# Mutating a minibinder against a Piroplasmida sulfhydryl oxidase

The target is a sulfhydryl oxidase from Piroplasmida: MVWLFSYIKDAFKRCEDAACRDEHDPSLVASATGTTLPPTRSELGRAGWLYLHSLAANFPDNPTELDSLRVKAWCYSFAELYPCHICKDGLVEIYKRIPPVTDNRRQFLLWTHDLHNAVNRDLSYPVFNATYEDLLRKYGPGGNV

Starting minibinder: NSEEDKEEKEFLEERLKELKEEKAEAEKKIKKASGKEKSNLEFRLMPINSEIELTEVMLKELDKKNN

Predicted complex (target, then binder):
Amino acid sequence: MVWLFSYIKDAFKRCEDAACRDEHDPSLVASATGTTLPPTRSELGRAGWLYLHSLAANFPDNPTELDSLRVKAWCYSFAELYPCHICKDGLVEIYKRIPPVTDNRRQFLLWTHDLHNAVNRDLSYPVFNATYEDLLRKYGPGGNV
Amino acid sequence: NSEEDKEEKEFLEERLKELKEEKAEAEKKIKKASGKEKSNLEFRLMPINSEIELTEVMLKELDKKNN
């Protein structure tokens, strides 16, 4: 076991919900064989980023005013309803600095990248440098963007 | 269809009224608050304002459709 990684995780307040744990309770893992356990914080986060980046990469290049307003409202609800109390508090603080930008696909997708890096920075994880084109290639409908 | 649009308009008008009341209540609390409590209340205004703006545009679109 890498105690430095565990120590770093403990230096950031852990979420007390099961979905917020970075790893499962050892007794639960042993009894559940790993296939029926609630998602860990890391699993929830990866799924959340996959969804958020994909949502933005498939957002219209020239959205209607309603499209932009709907997805902005969704972004606030997503943060407020995020099923990890400590993660939610962190998202709220970042939203204050970097509020959702949903005017078009480019701005929205780049905002999701900035948000992701801000979260990674708060967790002392590496940040990523990606261009808009890199993000579209990874999360968009292929080479048609 | 005009009947569905009328029901949607009434729903959106009631929702808008509720949102504006929630906004006014939050603003009252902000005036009395300081520090982190004030910052948290000010954040809560952001989703409220976003939903007000959305609801207002939705009502405008219904009025255009029916005029």

All structures and effects described here come from computational prediction of the interface, and none was measured.

## The patch around target L66 and L69

The first variant combined V57→F and N66→L. V57, on the binder's second helix, lay against target E65, L66 and L69, while binder N66 had no stable contact. The variant ranked higher and became the working design. F57 kept the same neighbors and plausibly covered them more fully, although the two mutations were not separated.

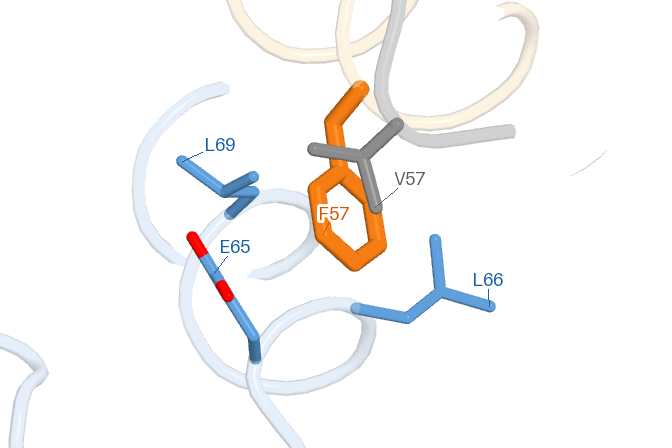
V57→F beside target E65, L66 and L69, with the old side chain gray, the new one orange and target residues blue. In every panel, a dashed line is a polar contact in that particular model; the text goes by what most predictions agree on, which may be fewer bonds.

F57→L then replaced the ring on that patch, and the modelled interface deteriorated. Leucine reached the same target residues, but binder E42 lost its salt bridge to target K96. A smaller side chain may seat the helix differently.

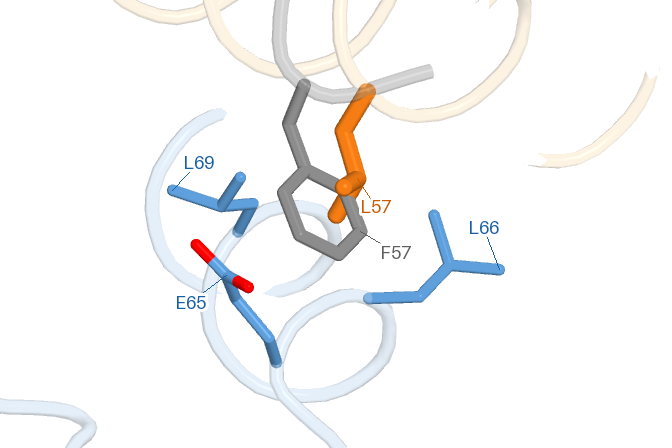
F57→L with target E65, L66 and L69.

F57→K came with M58→F, whose methionine rested on target L66. This was a far poorer predicted binder. It could not be placed reliably on the target, so contacts offer no explanation, though a charge on a leucine-rich patch is a reasonable suspect.

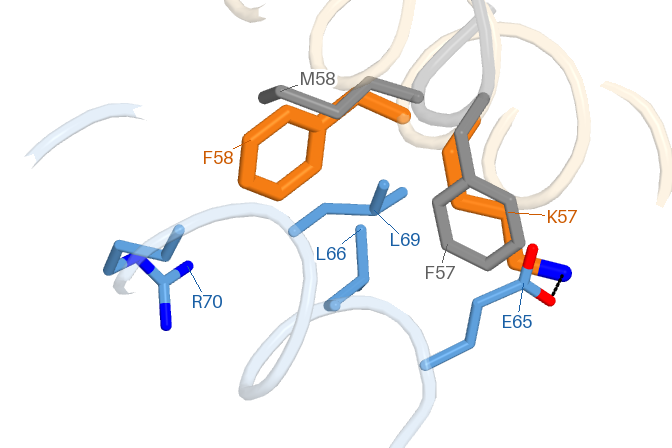
F57→K and M58→F with target E65, L66, L69 and R70.

## The center, around target Y76 and S77

E51→H changed a glutamate that only grazed target A73. It was predicted to be beneficial and was kept. H51 packed against A73 and hydrogen-bonded to target S77, suggesting that a compact polar ring suits this partly nonpolar spot.

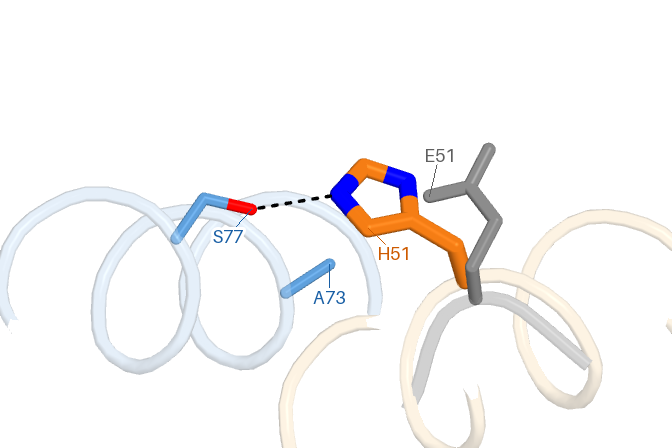
E51→H with target A73 and S77.

Next came E37→V and P47→G. E37 had no lasting partner, whereas P47 sat against target Y76, S77 and E80. The modelled interface improved, and both were carried forward. G47 hardly reached Y76, but binder F43 now packed on that tyrosine, and binder S39 hydrogen-bonded to target E93 and K96. Removing a mid-helix proline may have let the helix settle, though V37 could also have contributed.

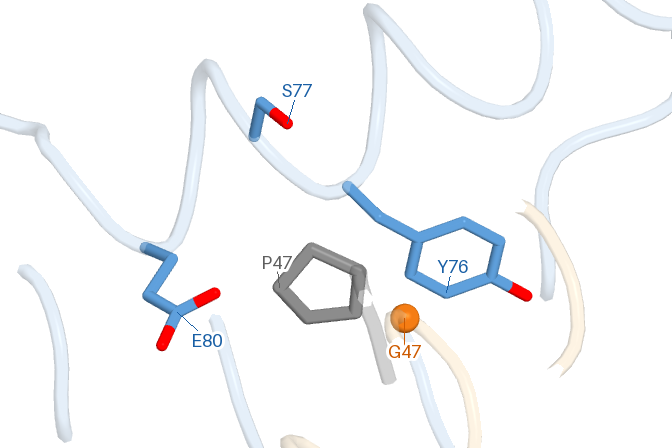
P47→G with target Y76, S77 and E80.

## The rim near target K96 and the scaffold behind it

E42→D shortened the binder residue salt-bridged to target K96. The change was predicted to be neutral and was not kept. Aspartate preserved the bridge, so either acid seems able to reach.

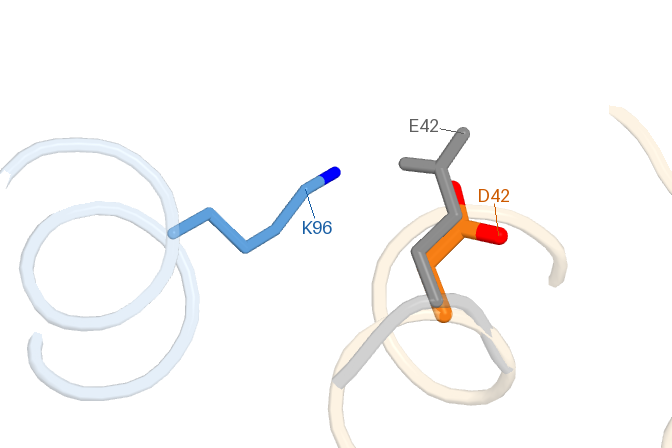
E42→D with target K96.

K6→R altered a first-helix position with no persistent target contact. The ranking stayed about level, and K6 remained. Arginine retained the charge and likewise found no partner.

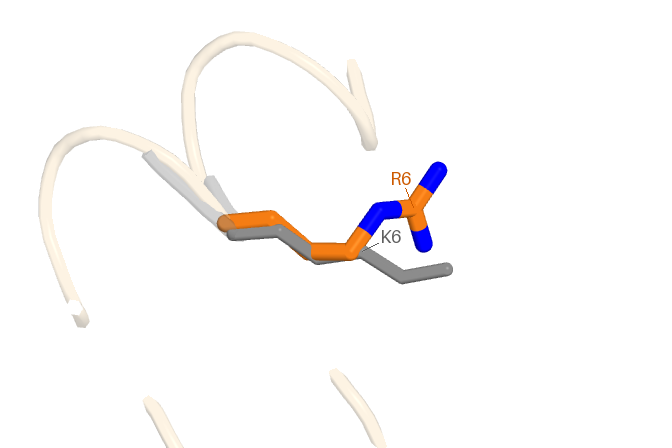
K6→R, with the old binder laid onto the new pose.

S34→G fell in the binder's loop, clear of the target. The modelled interface was essentially as good as before, and the working design stood. Glycine made no contact either, and any added flexibility apparently mattered little.

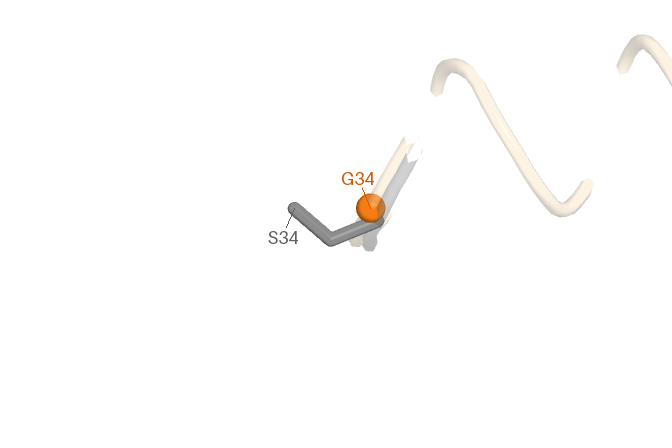
S34→G, with no target residue near enough to draw.

A26→H put a larger side chain at another noncontacting site on the first helix. It ranked about the same and was left out. H26 also stayed away from the target, which probably explains the indifference.

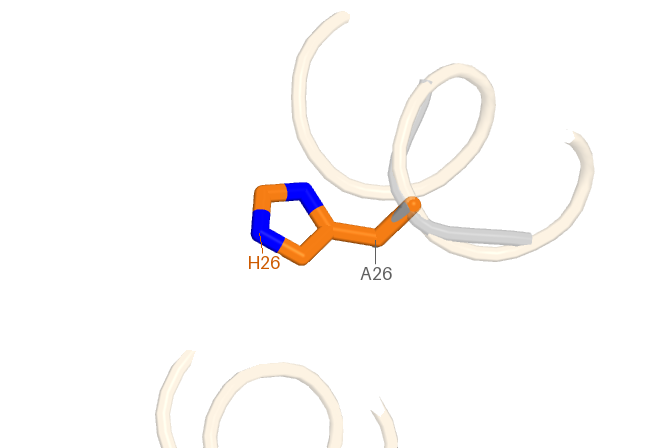
A26→H, with no target residue near enough to draw.

M46→D replaced a methionine lying across target Y76 and K96. The predicted effect was neutral, so M46 stayed. D46 still touched Y76 but no longer packed on K96, suggesting that this position does not require a long hydrophobic chain.

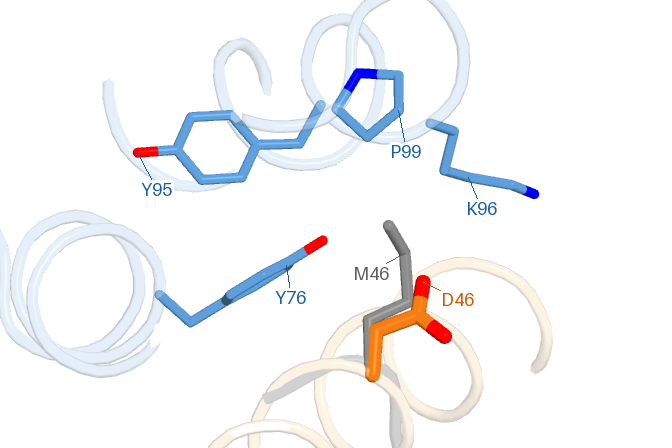
M46→D with target Y76, Y95, K96 and P99.

K36→F, S39→E and M58→L were tried together. K36 formed a salt bridge with target D89, S39 hydrogen-bonded to target E93 and K96, and M58 touched target L66. The set was predicted to destabilize the complex. F36 had no stable partner, and E39 and L58 only brushed the target. Lost polar interactions are a likely cause, but the blame cannot be divided.

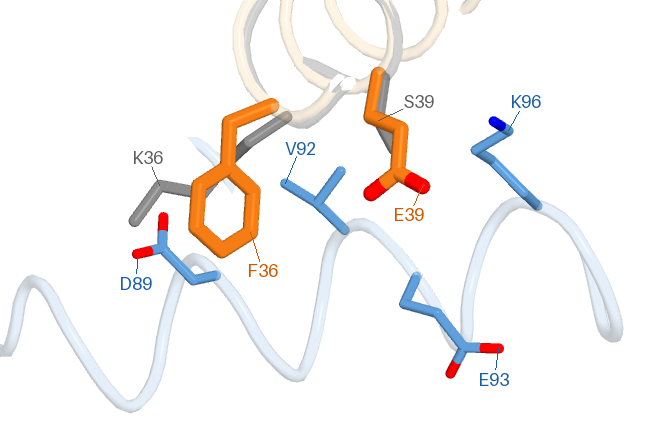
S39→E and K36→F with target D89, V92, E93 and K96.

Another variant carried E7→A, N40→Y and L59→I. Of the old residues, only N40 reached the target, skimming D89 and V92. It was a better predicted binder and became the working design. Y40 hydrogen-bonded to target E80, and binder R44 gained a salt bridge to the same glutamate, while binder K36 lost its bridge to D89. Tyrosine's longer reach may explain the gain, although it was not tested alone.

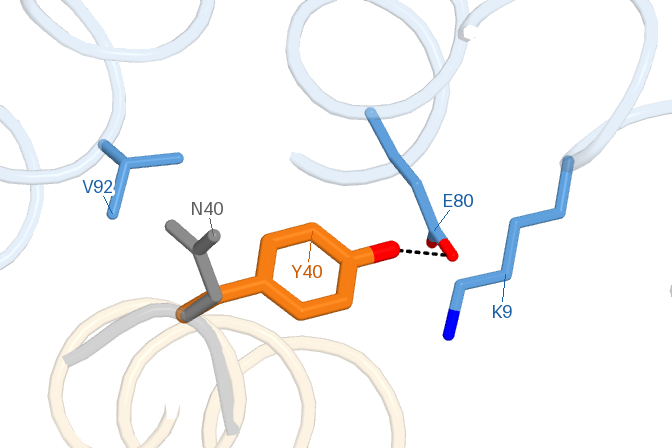
N40→Y with target K9, E80 and V92, with the old binder laid onto the new pose.

## Along the packing face, from target Y95 to L66

F43→H, M46→Q and F57→W changed three packing residues. F43 nestled among target Y76, A79, E80, V92 and Y95, M46 met Y76 and K96, and F57 covered E65, L66 and L69. The variant ranked far lower. H43 lost A79 and E80, Q46 lost K96, and binder Y40 gave up its bond to E80. W57 kept its neighbors and added a hydrogen bond to E65. Putting polar histidine in a largely hydrophobic site may have been costly, but the other mutations could share responsibility.

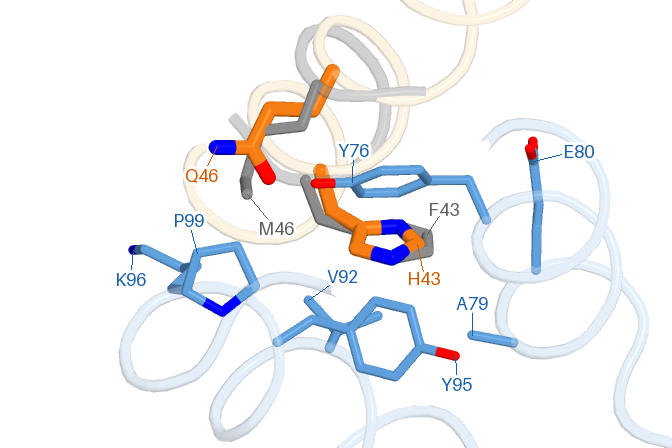
F43→H and M46→Q with target Y76, A79, E80, V92, Y95 and K96.

E27→K, S50→A and M58→Q followed. E27 was off the interface, S50 touched target Y76, and M58 by now only grazed target L66. Together they were predicted to be neutral and were not adopted. A50 packed against target K72, A73 and Y76, while Q58 remained marginal. A small residue at 50 appears acceptable with or without a hydroxyl.

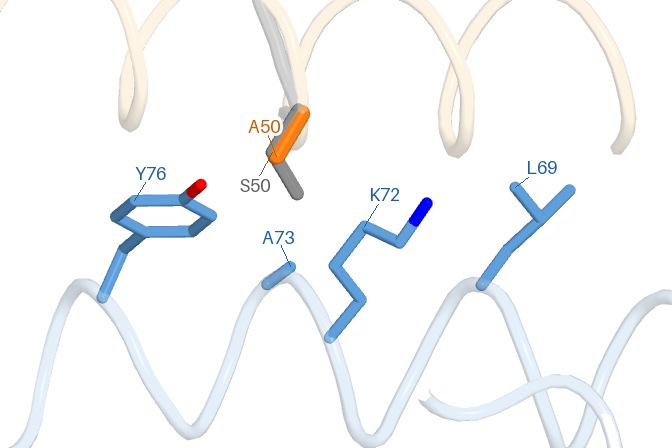
S50→A with target L69, K72, A73 and Y76.

Y40→A, S50→W and E53→Q came as a set. Y40 bonded to target E80, S50 lay on Y76, and E53 touched L69 and formed a salt bridge with K72. The combination was predicted to be deleterious. W50 spread over target L69, K72, A73 and Y76, but A40 lost contact and Q53 lost the bridge. The broader packing may not have repaid those losses, or the bulky ring may have displaced the helix.

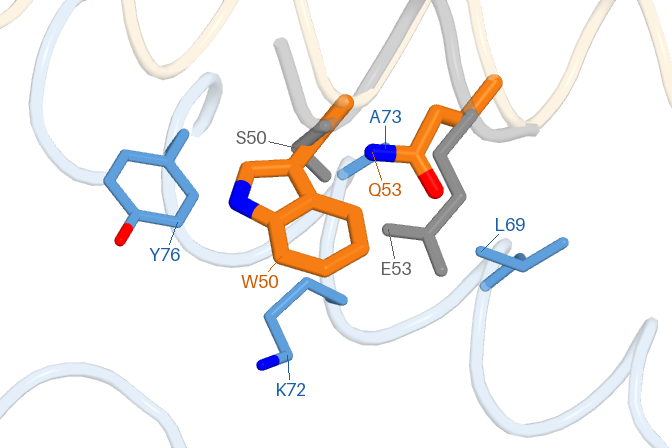
S50→W and E53→Q with target L69, K72, A73 and Y76.

E18→N, at a noncontacting site, accompanied F43→Y and F57→V, at the rings lying by target Y76 and L69 respectively. The modelled interface deteriorated. Y43 hydrogen-bonded to the backbone of target Y76 and to E80, but no longer packed on A79 or E80. V57 touched the same residues as F57. Thinner coverage at 57 would fit the leucine result, though the hydroxyl at 43 may also have hurt.

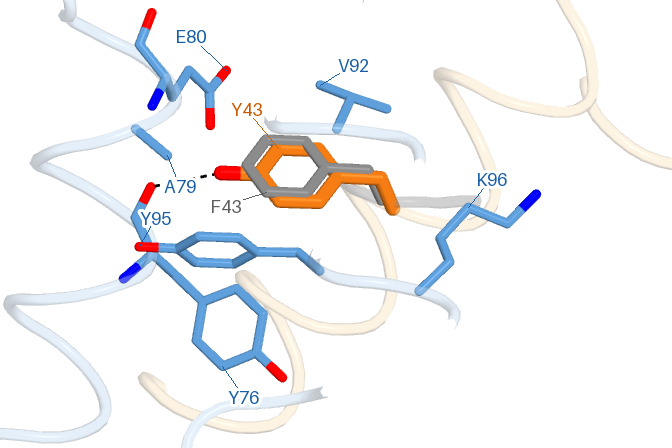
F43→Y with target Y76, A79, E80, V92, Y95 and K96.

R15→Y was paired with L54→F. R15 had no regular partner, while L54 rested on target L69 and R70. The pair ranked lower. F54 kept both contacts and added target L66, and Y15 made none. The contacts do not explain the drop.

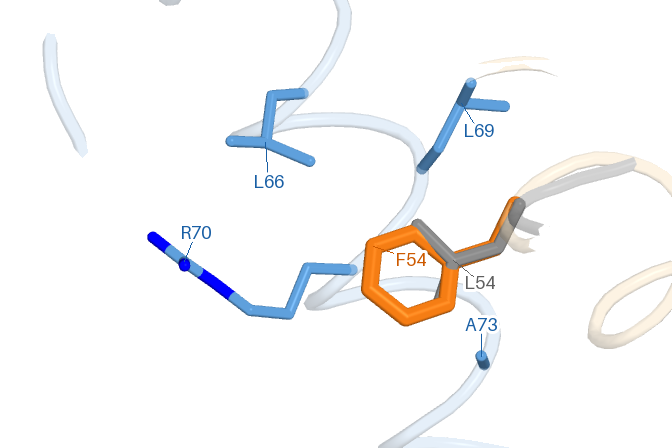
L54→F with target L66, L69, R70 and A73.

## The interface as a whole

The best design carried E7→A, E37→V, N40→Y, P47→G, E51→H, V57→F, L59→I and N66→L, and it ranked far above the starting minibinder.

Its sequence: NSEEDKAEKEFLEERLKELKEEKAEAEKKIKKASGKVKSYLEFRLMGINSHIELTEFMIKELDKKLN

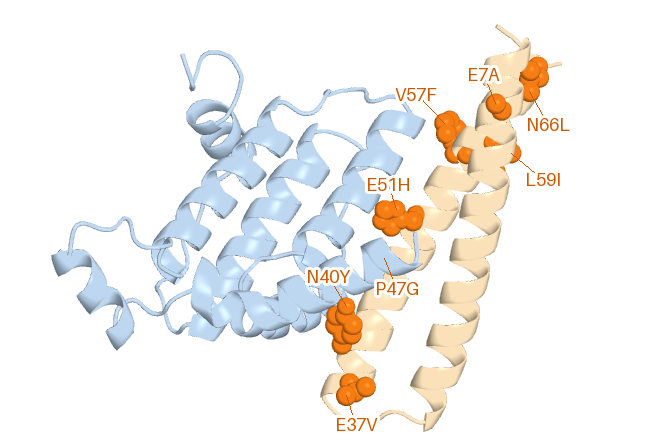
The final complex, with the target pale blue, the binder pale orange and side chains that differ from the start as orange spheres.

The predictions favor one binder helix anchored by two phenylalanines: F43 among target Y76, A79, V92 and Y95, and F57 on target E65, L66 and L69, with binder L54 alongside. The cleanest evidence supports phenylalanine over leucine at 57, and histidine over glutamate at 51, facing target A73 and S77. Small residues seem to suit 47 and 50, while 42 accepted either acid and 46 tolerated aspartate.

Around that core, the favored design pairs binder S39 with target E93 and K96, binder E42 with K96, binder Y40 and R44 with E80, and binder E53 with K72. The predictions argue against stripping out these polar pairs, shrinking or charging 57, making 43 more polar, keeping proline at 47, or enlarging 50 and 54. Most of those cautions rest on combined mutations, so they are less certain for any single position.